# Minibinder design against a carrier domain-containing protein

The target is a carrier domain-containing protein from Pseudomonadota.

Target sequence: MQHLEAVRNILGDVLNLGERKHTLTASSVLLGNIPELDSMAVVNVITALEEYFDFSVDDDEISAQTFETLGSLALFVEHKLSH

Starting binder: PDLEELFRAMFGYGREKRRVARARNRRGYPELVRELERKRAELEALLREFLRENGLEELLPFIDLFLDPFDPDFDVDREFFFLPVAARRRERRQ

Modelled complex:
């Protein structure tokens, strides 16, 4: 997963995780496992990804699966950048 | 409603809240407010249904606090992603 490190850093920044971001791996569960990841945090993470990677995300491109793990989020980013 | 439908409605509502907050005094603001109100109504209907289906009717009077369209920093809806866990805990306790 080419963008895993950048996505981990963005998550840590948006959620204010500090050093806890370093415990996140590609298999780490996000939704339902990180209390800081609430509905507005999901919006803020997507906004930060759009700004960092310079793409646009439509509302219908996002699902709970997208935020299932750090890896699934990184794969979403990789998919957006390939098109 | 299933969790995917609820998640998508929450995401769309949150995105529209951000758009409205950024568009104050810009062309198209009234249209953005109308879209926000439509997304709020859709989310509210789904949330009410979810609360009833999961035996959480005591939360129905508080839905307006979860759905304040003009507070982009308001964070009470984080319990929204944990409602299925709360519903399962209530079910097990019964």
């Amino acid at each position: 997963m080419q963008h895993l490190e950048a996505v981990r850093n963005i998550l840590g920044d948006v959620l204010n995780l500090g050093e806890r971001k370093h415990t996140l791996t590609a298999s780490s569960v996000l939704l339902g496992n990180i209390p800081e990841l609430d509905s507005m945090a999901v919006v803020n993470v997507i906004t930060a990804l759009e700004e960092y990677f310079d793409f646009s995300v439509d509302d219908d491109e996002i699902s709970a699966q997208t935020f299932e793990t750090l890896g699934s989020l990184a794969l979403f980013v990789e998919h957006k950048l390939s098109h | 409603p299933d969790l995917e439908e609820l998640f998508r409605a929450m995401f769309g509502y949150g995105r529209e809240k951000r758009r409205v907050a950024r568009a104050r005094n810009r062309r198209g603001y009234p249209e953005l407010v109308r879209e926000l109100e439509r997304k709020r109504a859709e989310l509210e209907a789904l949330l009410r249904e979810f609360l009833r289906e999961n035996g959480l009717e005591e939360l129905l009077p508080f839905i307006d606090l979860f759905l304040d369209p003009f507070d982009p920093d308001f964070d009470v809806d984080r319990e929204f992603f944990f409602l299925p866990v709360a519903a399962r805990r209530r079910e097990r306790r019964q």

All structures and binding effects described here are computed predictions, and none has been measured.

## 1. Candidate F7L

Introduced into the starting binder, our first reference, F7L is a predicted setback for binding. F7, in the binder's first helix, rests against target L31, I62, S63 and A64. With leucine there, the complex cannot be placed reliably. Leucine is also hydrophobic but smaller and branched, so this patch may need the broad face of a ring.

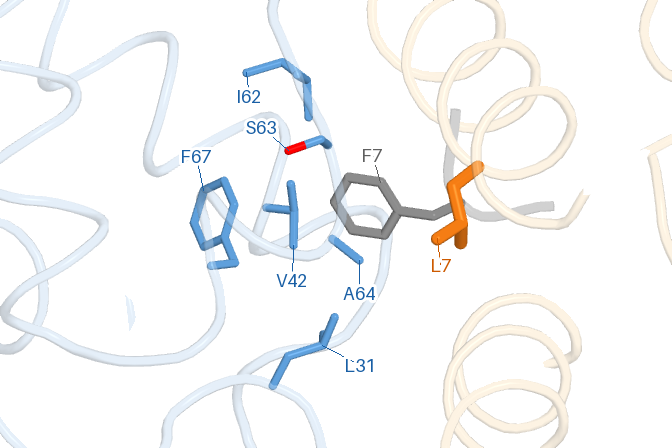
F7L near target L31, I62, S63 and A64, with the old side chain gray, the new one orange and target residues blue. Dashes in these pictures mark polar contacts in a single prediction; the text goes by what most predictions agree on, which may be fewer bonds.

## 2. Candidate F74Y

In the reference, F74Y produces no net change in predicted binding. This binder loop position makes no consistent contact with the target as either residue, so the added hydroxyl presumably has nothing to help or hinder. The reference keeps F74.

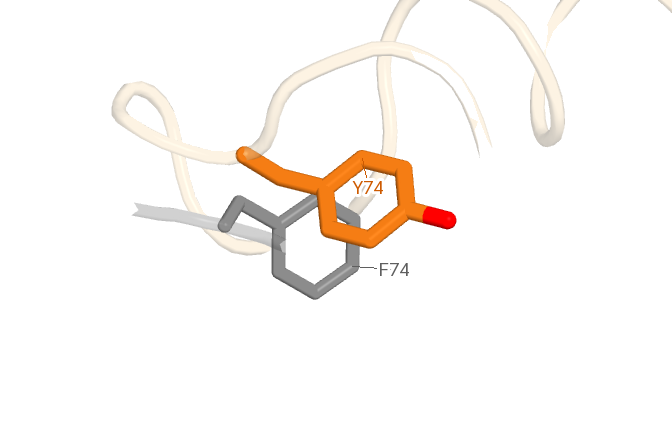
F74Y, with no target residue close enough to be drawn.

## 3. Candidate F7Y

If F7Y is tested, it should come out far behind the reference. Tyrosine keeps the ring that meets target L31 and I62 through A64, yet no dependable binding arrangement emerges. A ring alone is evidently not enough. The hydroxyl may crowd the site or be buried without a hydrogen-bond partner, and F7 stays.

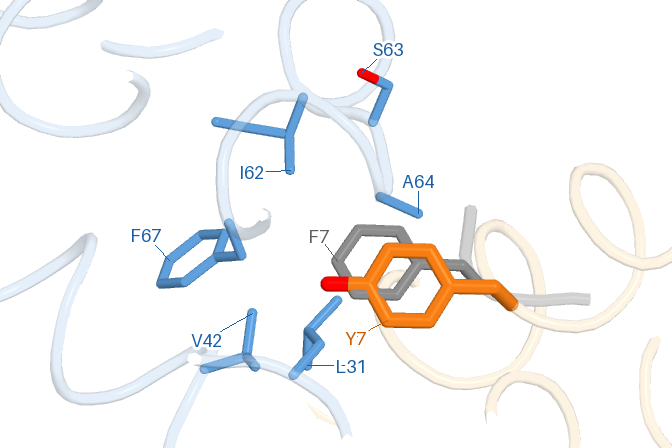
F7Y overlaid on the earlier pose, near target L31, V42, I62, S63, A64 and F67.

## 4. Candidate E4Q with K17M

With E4Q and K17M together, the modelled interaction is essentially undisturbed. Binder E4 touches target S63 and A64 and hydrogen-bonds to the A64 backbone, while Q4 keeps only the S63 contact. Binder position 17 just grazes target M40 as either lysine or methionine. Both positions seem peripheral, although opposing effects could cancel. Neither edit is kept.

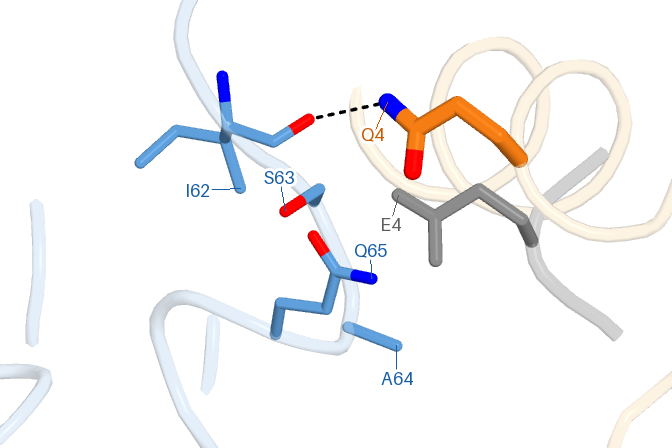
E4Q beside target I62, S63, A64 and Q65.

## 5. Candidate R15W

The binder is changed by R15W, and the predicted result is enhanced binding. R15, in the first helix, touches target V43, forms salt bridges with E50 and D59, and hydrogen-bonds to the V57 backbone. Tryptophan gives up those polar links and lies across V43, I46, V57 and D59. Binder R18 takes over the E50 salt bridge, leaving target N44 and T47.

The likely lesson is that a large ring uses this hydrophobic patch better than arginine does, especially when a neighbor can serve the acidic rim. This candidate becomes the reference.

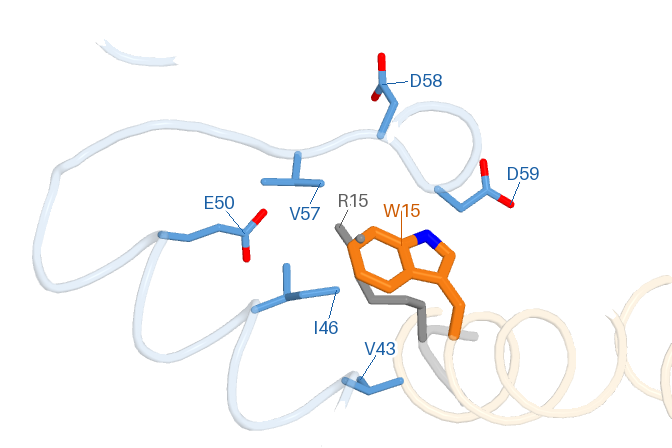
R15W among target V43, I46, E50, V57, D58 and D59.

## 6. Candidate V85S

V85S probably leaves the binder holding the target less tightly, according to the prediction. V85, in the binder's sixth helix, sits against target G32. Serine loses that contact, and the binder settles in a different position. A small polar side chain may be unable to provide the nonpolar support that valine gives at this loop. V85 is retained.

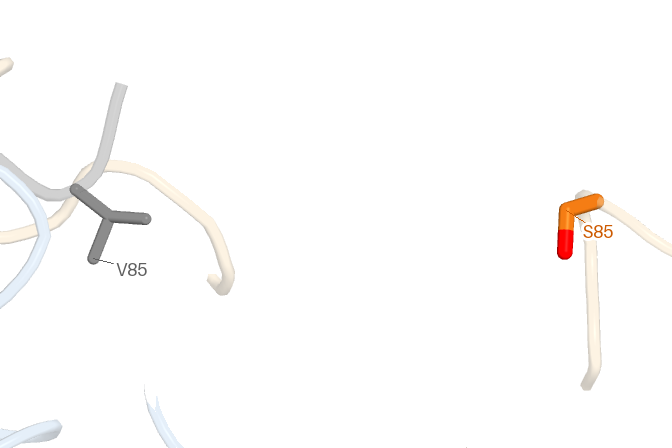
V85S with the old binder overlaid on the new pose and no target residue near enough to show.

## 7. Candidate F11Y with V85I

Introduced together, F11Y and V85I are a large setback for predicted binding. Binder F11 nestles among target V42, V43, I46, D59 and I62, and binder V85 meets G32. The candidate has no trustworthy pose from which to read new contacts. A hydroxyl in the mostly hydrophobic F11 site is a plausible cause, but the extra bulk of I85 cannot be excluded. Both edits are dropped.

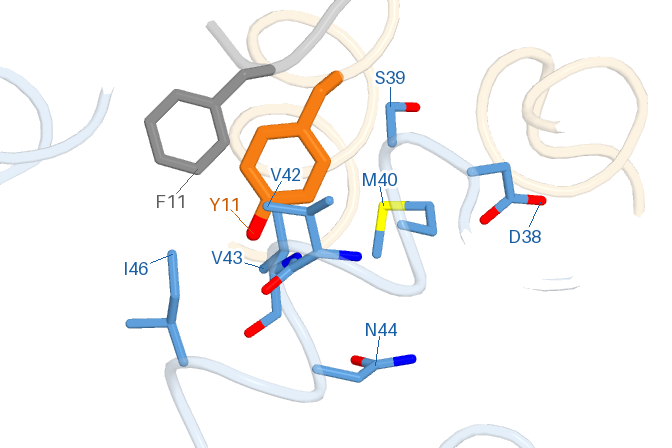
F11Y overlaid on the earlier pose, near target S39, V42, V43 and I46.

## 8. Candidate M10F with G14S

Added to the reference, M10F and G14S produce a predicted gain in binding. In the first helix, M10 only brushes target S39, and G14 is marginally in reach of M40 and V43. F10 now leans on S39, while S14 hydrogen-bonds to S39 and contacts M40.

Both larger residues appear to fill space along a loosely fitted edge. Neither is tested alone, so the credit belongs to the pair, and both enter the reference.

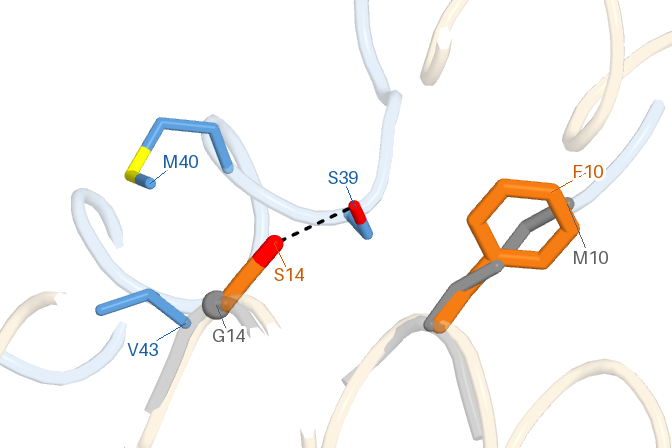
M10F and G14S beside target S39, M40 and V43.

## 9. Candidate R89Y

If R89Y is tested, it should finish about level with the reference. R89, in the sixth helix, skims target L31 and G32, whereas tyrosine reaches E68. Meanwhile binder W15 loses contact with target D58, and binder F81 with L31 and S39. The new contact may simply offset those losses, and the edit is not adopted.

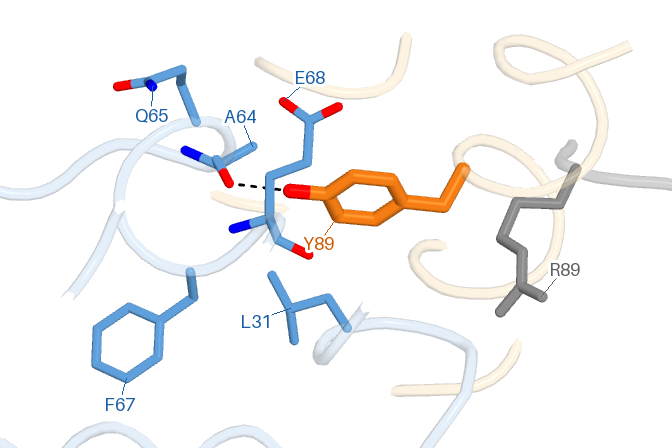
R89Y with the old binder overlaid on the new pose, near target L31, A64, Q65, F67 and E68.

## 10. Candidate D77M

Due to D77M, the modelled interaction is greatly reinforced. D77, in the binder's fifth helix, hydrogen-bonds to target S39 but places its negative charge close to target D38. Methionine removes that charge and lies against S39 and V42. Relief of repulsion and better hydrophobic contact probably both contribute.

The interface also adjusts elsewhere. Binder R8 gains a hydrogen bond to the target D60 backbone, and W15 gains contact with E50 and a hydrogen bond to the V57 backbone. Binder F7 leaves L31 and I62, and S14 loses its hydrogen bond to S39. The reference now includes M77.

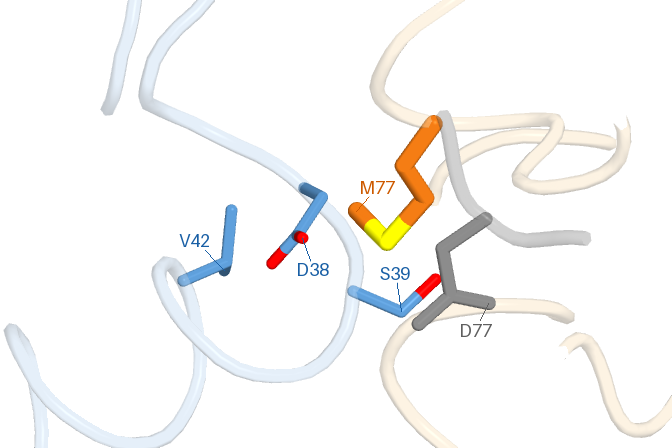
D77M with the old binder overlaid on the new pose, beside target D38, S39 and V42.

## 11. Candidate R8S

The next edit, R8S, has no net effect on predicted binding. Serine gives up the hydrogen bond from binder R8 to the target D60 backbone and only just reaches I62. Binder E4 also loses its bond to the A64 backbone. These bonds seem to contribute little, perhaps because water can replace them. The reference keeps R8.

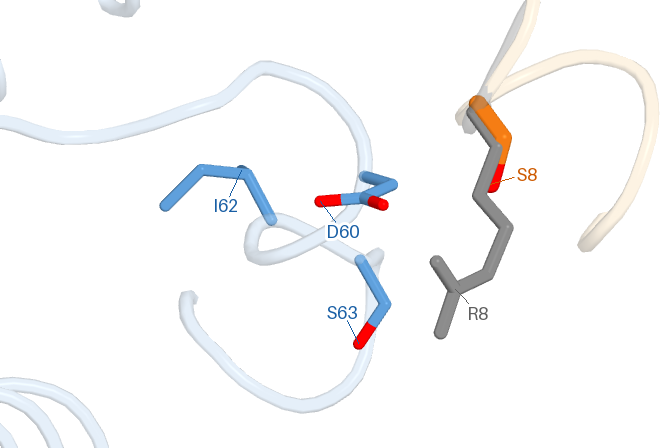
R8S near target D60, I62 and S63.

## 12. Candidate K39Y

K39Y is expected to leave the binder holding the target far less tightly. Binder K39, in the second helix, forms a salt bridge with target D59, which the uncharged tyrosine hardly reaches. Binder W15 also loses its E50 contact and V57 hydrogen bond, while F7 regains L31 and I62, and R8 switches from the D60 backbone to that of I62.

With R15 already replaced, D59 may depend on this lysine for a countercharge. K39 stays.

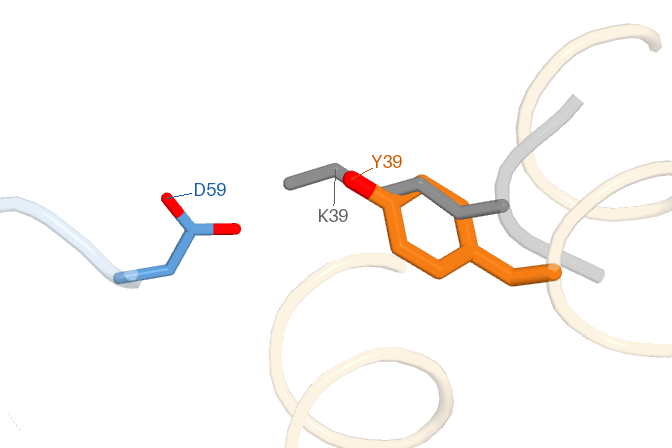
K39Y beside target D59.

## 13. Candidate F82I

Introduced into this binder, F82I is a major predicted setback. In the current reference, F82 of the fifth helix sits in a pocket formed by target L30, L31, I34, L37, V42 and F67, and its backbone hydrogen-bonds to those of N33 and I34. Isoleucine retains only a glancing contact with G32.

Binder F81 also loses its backbone bond to G32, and L83 leaves P35. The shorter, branched side chain probably cannot fill the pocket and hold this segment against the target loop. F82 is retained.

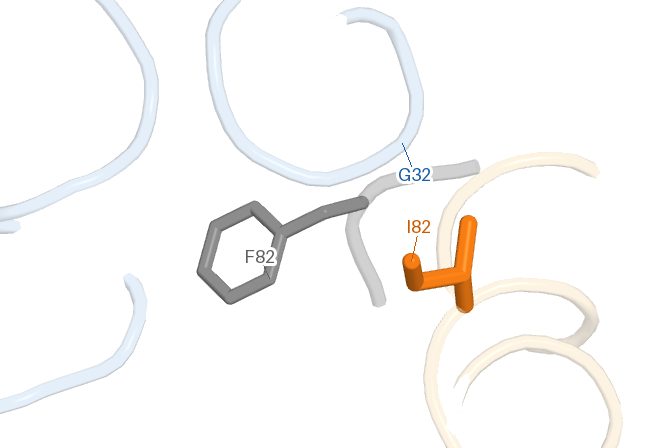
F82I with the old binder overlaid on the new pose, near target G32.

## 14. Candidate R88Y

Placed in the reference, R88Y produces a large loss in predicted binding. R88, in the sixth helix, has only faint contact with target G32, and tyrosine has none that persists. The binder repositions, losing the R8 bond to target D60 and the W15 links to E50 and V57, although F7 gains L31 and F10 gains S39. Local contacts do not explain so large an effect. The edit is discarded.

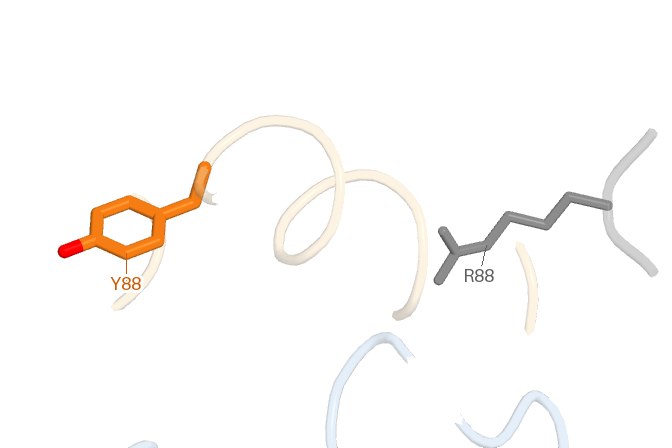
R88Y with the old binder overlaid on the new pose and no target residue within drawing range.

## 15. Candidate F7L

If F7L is tested on the present reference, it should fall far behind. Binder F7 now rests only on target S63 and A64, yet leucine again leaves the placement of the complex uncertain. The ring seems to matter more than its modest contacts suggest, possibly by supporting the binder's own shape. F7 remains.

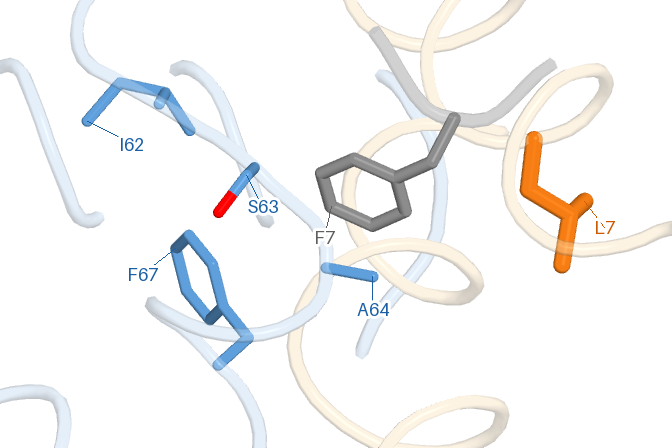
F7L overlaid on the earlier pose, near target I62, S63, A64 and F67.

## 16. Candidate F7L with V20A

Under F7L and V20A together, the modelled interaction is severely undermined. Binder F7 meets target S63 and A64, while V20, further along the same helix, has no lasting target contact. The candidate again yields no reliable complex. F7L alone is enough for such a loss, and V20A provides no evident rescue. Neither is carried forward.

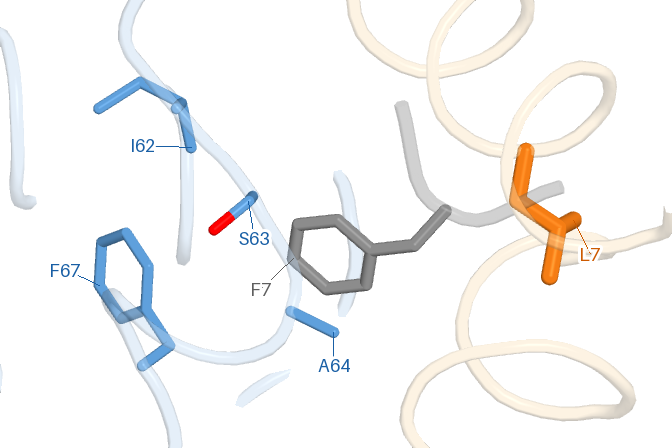
F7L near target I62, S63, A64 and F67.

## 17. Candidate R89Y

The binder is changed by R89Y again, and what follows is a strong predicted impairment. Neither arginine nor tyrosine engages the target consistently here. Binder M77 loses target V42, and R8 and R78 lose their hydrogen bonds to the D60 and P35 backbones, while E4 and F7 pick up contacts.

The same edit is neutral in candidate 9, before D77M, so its effect appears to depend on the rest of the design. The contacts at position 89 do not show why. R89 stays.

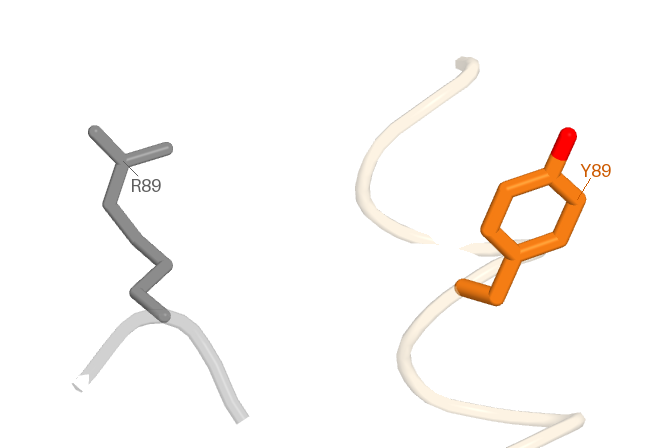
R89Y with the old binder overlaid on the new pose and no target residue close enough to appear.

## What this target wants from a binder

The best design is candidate 10, which carries M10F, G14S, R15W and D77M. Its predicted binding is far better than that of the starting binder, and its interface is modelled with confidence.

Final binder: PDLEELFRAFFGYSWEKRRVARARNRRGYPELVRELERKRAELEALLREFLRENGLEELLPFIDLFLDPFDPDFDVMREFFFLPVAARRRERRQ

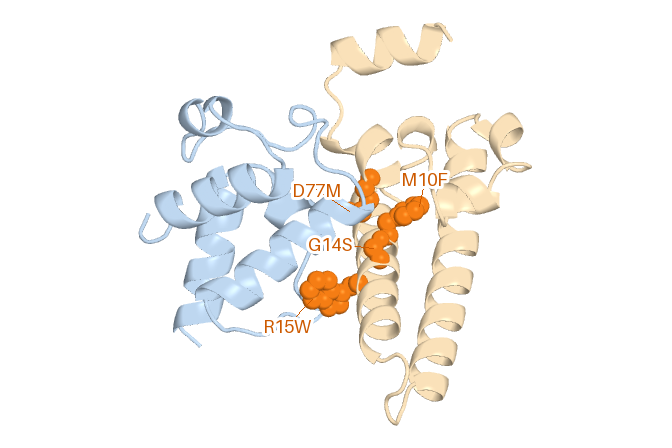
The final complex, with the target pale blue, the binder pale orange and side chains that differ from the start as orange spheres.

The predictions favor aromatic side chains at the main anchors. Binder F82 fills the pocket lined by target L30, L31, I34, L37, V42 and F67, with backbone hydrogen bonds securing the adjacent loop. W15 covers V43, I46 and V57, and F11 lies against V42, I46 and I62. Position 7, by target S63 and A64, prefers phenylalanine to either leucine or tyrosine.

Around these anchors, the predictions favor positive charges facing target acids, with binder K39 at D59 and R18 at E50. Position 77 does better with methionine against target V42 than with an acid beside D38. Binder D75 also lies near D38, but it hydrogen-bonds to S39 and its replacement is untested. F10 and S14 are supported only as a pair, and neither is a prominent contact in the final model.

The edits to avoid, on these predictions, are those that shrink F7 or F82, add a hydroxyl at position 7 and possibly 11, swap K39 for tyrosine, or make V85 small and polar. Binder positions 4, 8, 17 and 74 appear to tolerate the edits tried. Sparse contact does not guarantee such freedom, since tyrosine at 88 or 89 is predicted to weaken the final design sharply.